Interviewer: A tryptophan on a helix stands out in this site on a DUF7848 domain-containing protein from Streptomyces. The target reads: MIRHADWTVQPDHEPDAKPHTYAQECDLCGEGSTRSTDQEVGTLWILEHVRTNPSHHSYTQIVKRTFRTWMR

The starting antibody Fv, numbered sequentially along each chain, reads: VH: QVQLVESGGGVVQPGRSLRLSCASSGFTDEFGAMHWVRQPPGKGLEWVAFIHLWDGQKYYSDSVKGRFTISRDNSKNTVYLQMNSLRAEDTALYYCARRVLDLTTRSIRAYWGQGTLVTVSS VL: EIVLTQSPSSLSASVQDRVTITCRASQVIYKELAWFQQKPGKAPKLLIYAADRLASGVPSRFRGSGSGTDFTLTISSLQPEDFATYYCQQPARRLMTFGGGTKVDIK

This is the structural model for those sequences.
Amino acid sequence: MIRHADWTVQPDHEPDAKPHTYAQECDLCGEGSTRSTDQEVGTLWILEHVRTNPSHHSYTQIVKRTFRTWMR
Amino acid sequence: QVQLVESGGGVVQPGRSLRLSCASSGFTDEFGAMHWVRQPPGKGLEWVAFIHLWDGQKYYSDSVKGRFTISRDNSKNTVYLQMNSLRAEDTALYYCARRVLDLTTRSIRAYWGQGTLVTVSS
Amino acid sequence: EIVLTQSPSSLSASVQDRVTITCRASQVIYKELAWFQQKPGKAPKLLIYAADRLASGVPSRFRGSGSGTDFTLTISSLQPEDFATYYCQQPARRLMTFGGGTKVDIK
């Protein structure tokens, strides 16, 4: 019987982990929000951008997440 | 200190090539678009191309499509304009430009370089 | 392609005059129109975006208006530093264009 090491991959919630961050990019023009741990920054950016650019109606959220592995 | 600096202009014969560079400094945002805009001597402004700084999507005016290529350097804050099959009508001062929304003030800041001159003459 | 037609192509004015420049788009562009100022030997400077919003650091004597296809830039009291060429620009979707420009000269 061949055994594989049991590895887990989980979102990194350890005290020393880099934070999860979010940003929004306009798919039409490539402009985007500041990266933030607060998703509302991106939402507010979209609302202001579309208000002044009504034809820019498609956006992509870009998330940075860290993961940690360990063996049990 | 936010700056855009164009370089690579010069005098060339029709049919030849040049590569322009737009070096940026002082920008911290991952996202944005860099534009090339040209101005023939004594004439108006003409948009040439732009690139999405994050995913590299590229767009060209019909006057340069198929001849010019915009690109970015993954390692640095530099955007390029490769200009092939140059024509006399490509003679212009070439600017790079970018704009940023300041969400705190809810206003736009626009940044332009000083331009680099391209002269195409026989 | 969206064509922007500016008028007049040039005008002469005195300090403290009210100056009005128009830009007409060949298609409906909502309020997606910008105005730039350019002085000889200098890069363009953004004045107005989204038809009627002032860019950072732009004096309030500049005012933009319009929507759809007809747009106006107004300088309420012309100052010596305002003698320049003015361009409208539409950044609609993925293709952008500039108007032909309006030169504002000293009378």

How do they meet?

Designer: Heavy-chain CDR-H3 lies against that tryptophan, the target's Trp45, while CDR-H1 and CDR-H2 cover neighbouring strands and a loop. The light chain meets the target around Arg51 to Ser55. Every structure and outcome here comes from prediction, with nothing measured in an assay.

Interviewer: Tighter or looser binding after heavy-chain p.Phe50Met?

Designer: Neither, really, in the prediction. The CDR-H2 phenylalanine rests on target Cys29, which methionine only grazes. The starting design remains the running best.

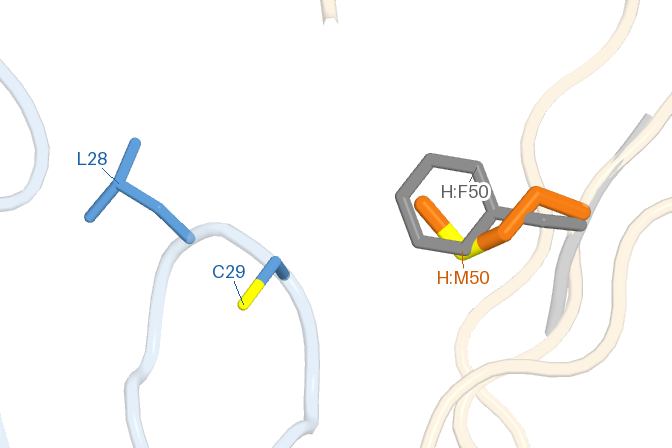
Heavy-chain p.Phe50Met beside target Leu28 and Cys29, with the old side chain gray, the new one orange and target residues blue. Each close-up shows one of several predicted models, with close polar atoms joined by dashes; some don't hold up in repeat predictions, and the text doesn't count them.

Interviewer: Is the binder improved by heavy-chain p.Trp54Phe?

Designer: It appears so, computationally, and this becomes the running best. Both rings pack against target Glu25 and Ile62 from CDR-H2, so the smaller seems sufficient, though the contacts don't explain the gain.

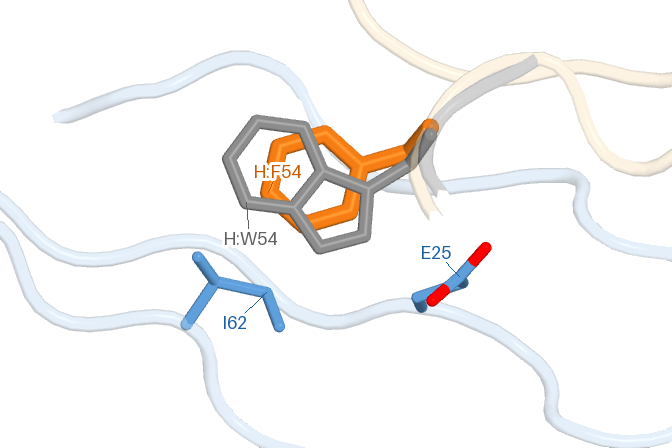
Heavy-chain p.Trp54Phe beside target Glu25 and Ile62.

Interviewer: Would you expect heavy-chain p.His52Lys/p.Asp55Ser to destabilise the complex?

Designer: No, it is predicted to be greatly stabilised, and both CDR-H2 mutations carry forward. Lys52 hydrogen-bonds to the target backbone at Asp27, where histidine uses Leu28 and Gly30. Ser55 removes a negative charge near target Glu25. Both plausibly suit this acidic stretch, but their contributions can't be separated.

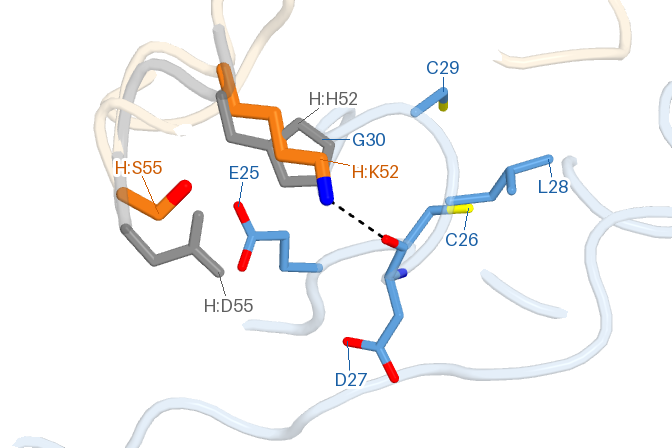
Heavy-chain p.His52Lys/p.Asp55Ser beside target Glu25 through Gly30.

Interviewer: Might heavy-chain p.Phe54Glu with light-chain p.Glu32Asp/p.Arg53Lys bind more poorly?

Designer: Yes, poorer binding is expected. Heavy-chain Glu54 gives up packing on target Ile62 and brings an acid near Glu25. In CDR-L1, the shorter Asp32 loses target Pro54; in CDR-L2, Lys53 loses the salt bridge to target Glu48. Any of these could matter.

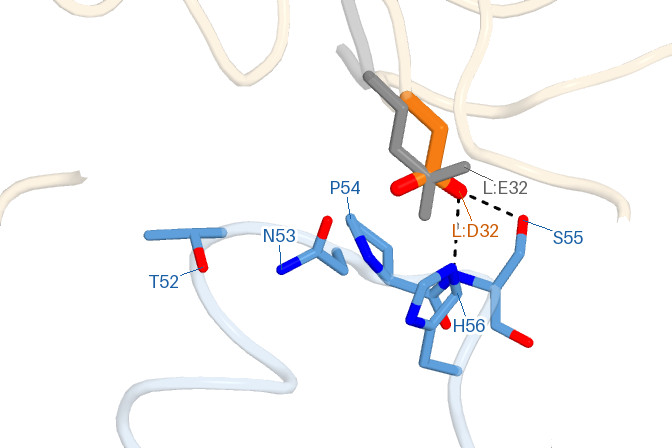
Light-chain p.Glu32Asp beside target Thr52 through His56.

Interviewer: Does heavy-chain p.Phe31Gln/p.Arg99Val tighten or loosen binding?

Designer: It loosens predicted binding. Gln31 in CDR-H1 gains a hydrogen bond to the target's Ser33 backbone but leaves Glu25 and Ile62. Val99 in CDR-H3 still touches target Glu31, yet cannot replace arginine's salt bridge there or its hydrogen bond to Asn53.

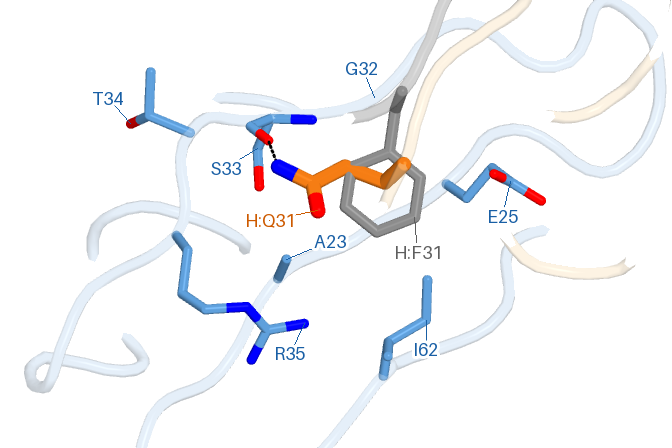
Heavy-chain p.Phe31Gln with target residues including Ala23, Glu25, Ser33 and Ile62.

Interviewer: Is heavy-chain p.Glu30Gln/p.Arg99Tyr an improvement?

Designer: It appears not; modelled binding worsens. Neutral Gln30 in CDR-H1 loses the salt bridge to target Arg35, and Tyr99 hardly reaches target Glu31. Removing two charge pairs at once is a plausible cause.

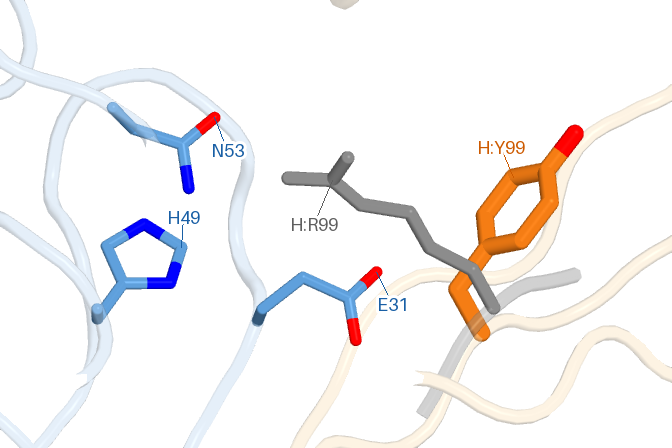
Heavy-chain p.Arg99Tyr beside target Glu31, His49 and Asn53.

Interviewer: Would light-chain p.Tyr30Gln/p.Arg94Lys destabilise the complex?

Designer: No, predicted stability stays about the same, so the running best stands. Gln30 in CDR-L1 settles against target Pro54, which tyrosine only brushes. In CDR-L3, lysine lies against target Leu28 as arginine does.

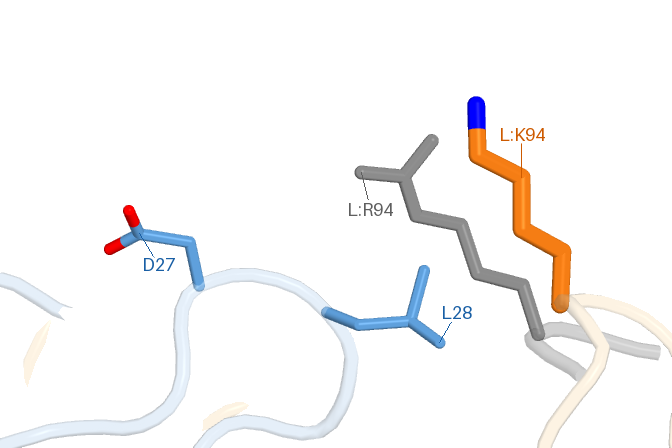
Light-chain p.Arg94Lys beside target Asp27 and Leu28.

Interviewer: Might heavy-chain p.Asp29Leu/p.Ile108Val with light-chain p.Glu32Asp bind more poorly?

Designer: Yes, that is the prediction. Heavy-chain Leu29 in CDR-H1 loses a faint contact with target Thr34, while position 108 in CDR-H3 skims Thr52 either way. Light-chain Asp32 keeps its hydrogen bonds to target Ser55 but again misses Pro54. Glutamate's extra reach may matter, though this mutation never appears alone.

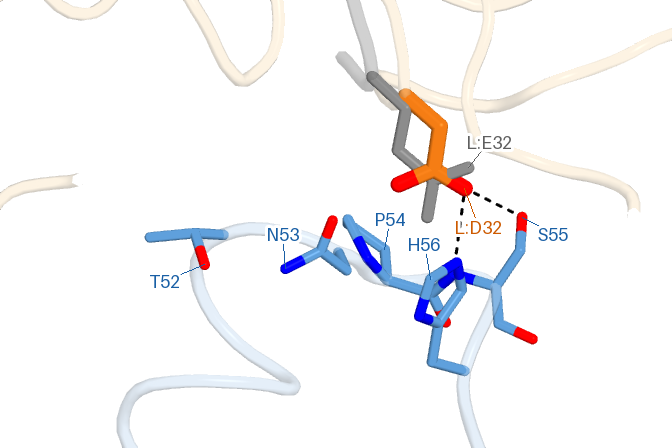
Light-chain p.Glu32Asp with target Asn53, Pro54 and Ser55.

Interviewer: Tighter or looser after heavy-chain p.Phe31Val/p.Thr104Pro?

Designer: Tighter, as modelled, making a new running best. Val31 keeps target Glu25 and Gly32 but releases Ala23 and Ile62, while heavy-chain Asp29 and Ala33 gain packing on target Thr34 and Gly30. Position 104 makes no lasting contact before or after; proline might stiffen CDR-H3. Either mutation could be responsible.

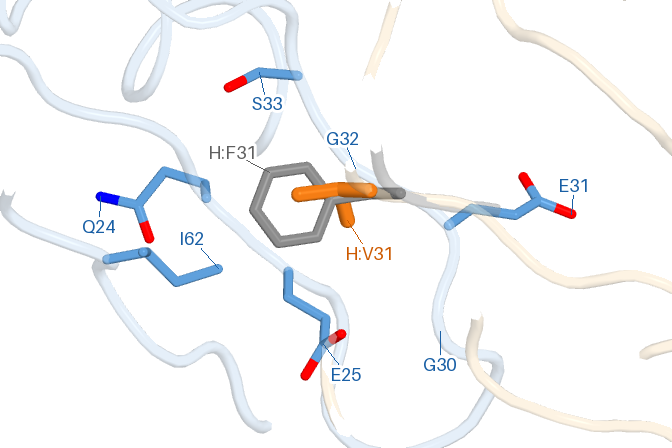
Heavy-chain p.Phe31Val with target residues including Glu25, Gly32 and Ile62.

Interviewer: Is the binder improved by heavy-chain p.Ser55Asp/p.Leu103Ile?

Designer: It appears not; computed binding weakens. Ile103 in CDR-H3 covers target Leu44 and Trp45 just as leucine does. Asp55 restores the negative charge beside target Glu25, so repulsion is my main suspect, although isoleucine's different shape could contribute.

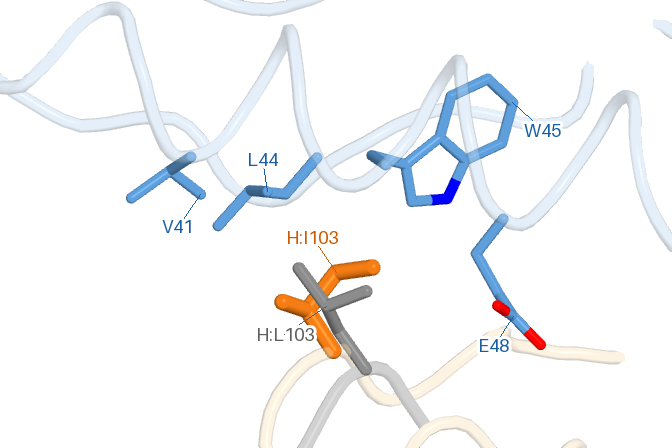
Heavy-chain p.Leu103Ile beside target Val41, Leu44, Trp45 and Glu48.

Interviewer: Would you expect heavy-chain p.Phe50Ile with light-chain p.Tyr30Trp to destabilise the complex?

Designer: Yes, the model suggests destabilisation. Heavy-chain Ile50 scarcely meets target Cys29, and light-chain Trp30 only grazes target Pro54 and Ser55, where tyrosine packs in the running best. CDR-L3 also loses hydrogen bonds to target Asp27, Leu28 and His56, perhaps because the bulkier ring shifts the light chain.

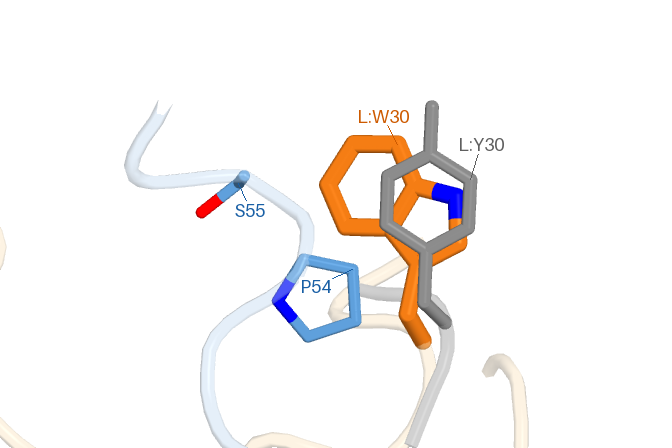
Light-chain p.Tyr30Trp beside target Pro54 and Ser55.

Interviewer: Might the heavy-chain p.Val31Ile/p.Ala33Val variant bind more poorly?

Designer: Yes, weaker binding is expected. Ile31 trades target Glu25 for Arg35 and Ile62, while Val33 stays on target Gly30. Nearby, heavy-chain Glu30 loses its salt bridge to target Lys64, and heavy-chain Gly32 its backbone hydrogen bond to target Gly30. The added bulk may displace CDR-H1.

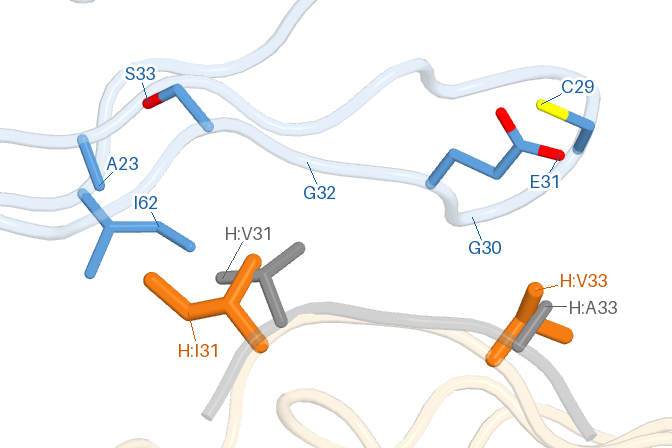
Heavy-chain p.Val31Ile/p.Ala33Val with target residues including Gly30, Gly32 and Ile62.

Interviewer: Tighter or looser with heavy-chain p.Leu103Lys and light-chain p.Arg94Leu?

Designer: Looser, by prediction. Heavy-chain Lys103 leaves target Leu44 and Trp45 to hydrogen-bond with Thr34, and heavy-chain Leu101 loses Trp45 too. A charge probably suits that hydrophobic patch poorly. Light-chain Leu94 still meets target Leu28, but lacks the hydrogen bonds arginine now makes to the Asp27 and Leu28 backbone.

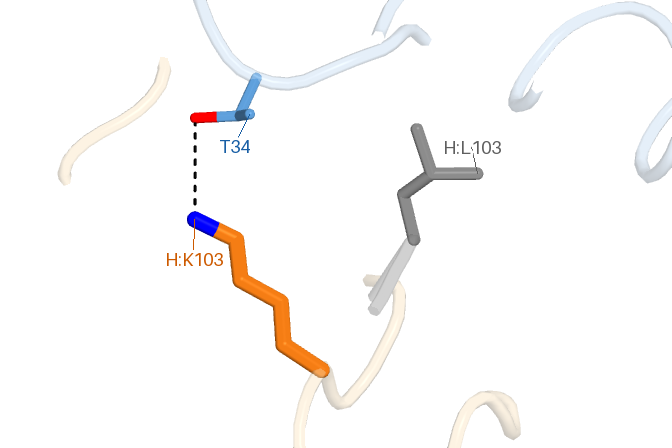
Heavy-chain p.Leu103Lys near target Thr34, with the old binder laid onto the new pose.

Interviewer: Does heavy-chain p.Val31Leu/p.Leu101Phe improve the binder?

Designer: Apparently not; predicted binding worsens. Leu31 adds contact with target Ile62. Phe101 in CDR-H3 keeps target Trp45 and Glu48 but loses His49, while heavy-chain Leu103 slips off Trp45 and heavy-chain Arg99 loses target Asn53. The larger side chains may crowd their neighbours.

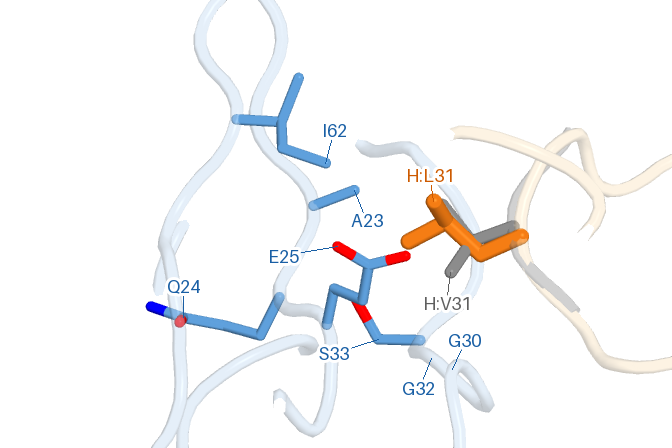
Heavy-chain p.Val31Leu with target residues including Glu25, Gly32 and Ile62.

Interviewer: Would heavy-chain p.Glu30Asp with light-chain p.Tyr30Lys/p.Pro91Ser destabilise the complex?

Designer: No, stabilisation is predicted, and all three carry forward. Heavy-chain Asp30 retains the salt bridges to target Arg35 and Lys64. Light-chain Lys30 keeps target Pro54 but releases Ser55, and light-chain Lys31 joins it on Pro54. Ser91 in CDR-L3 preserves the backbone hydrogen bond to target His56. These small differences don't clearly explain the gain.

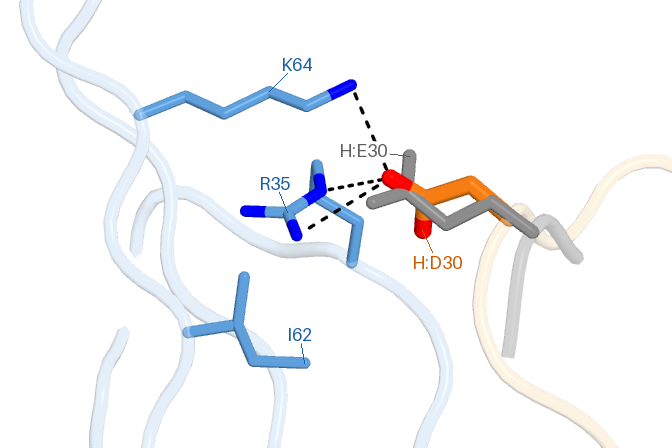
Heavy-chain p.Glu30Asp beside target Arg35, Ile62 and Lys64.

Interviewer: Which design comes out best overall?

Designer: That last one, predicted to bind far better than the start. It carries heavy-chain p.Glu30Asp/p.Phe31Val/p.His52Lys/p.Trp54Phe/p.Asp55Ser/p.Thr104Pro and light-chain p.Tyr30Lys/p.Pro91Ser, and reads: VH: QVQLVESGGGVVQPGRSLRLSCASSGFTDDVGAMHWVRQPPGKGLEWVAFIKLFSGQKYYSDSVKGRFTISRDNSKNTVYLQMNSLRAEDTALYYCARRVLDLPTRSIRAYWGQGTLVTVSS VL: EIVLTQSPSSLSASVQDRVTITCRASQVIKKELAWFQQKPGKAPKLLIYAADRLASGVPSRFRGSGSGTDFTLTISSLQPEDFATYYCQQSARRLMTFGGGTKVDIK

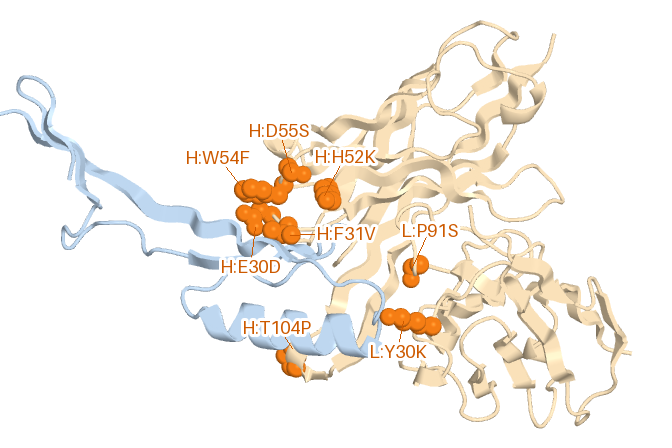
The whole final complex, with the target pale blue, the binder pale orange and side chains that differ from the start as orange spheres.

Interviewer: What does this target want from a binder?

Designer: On the heavy chain, the predictions favor leucines at 101 and 103 against target Trp45, an acid at 30 facing Arg35 and Lys64, and arginines at 99 and 106 pairing with Glu31 and Glu48. They also favor compact residues at 31 and 33, phenylalanine at 54 against target Ile62, and lysine at 52 with a neutral residue at 55 along the acidic stretch.

On the light chain, they favor glutamate at 32, reaching both target Pro54 and Ser55, and a long basic side chain at 94 beside Asp27 and Leu28.

Most of these preferences come from combined mutations, so they remain inferences. The predictions argue against acids near target Glu25, a charge at heavy-chain 103, removing the charge pairs at heavy-chain 30 and 99, and extra bulk where CDR-H1 and CDR-H3 already fit.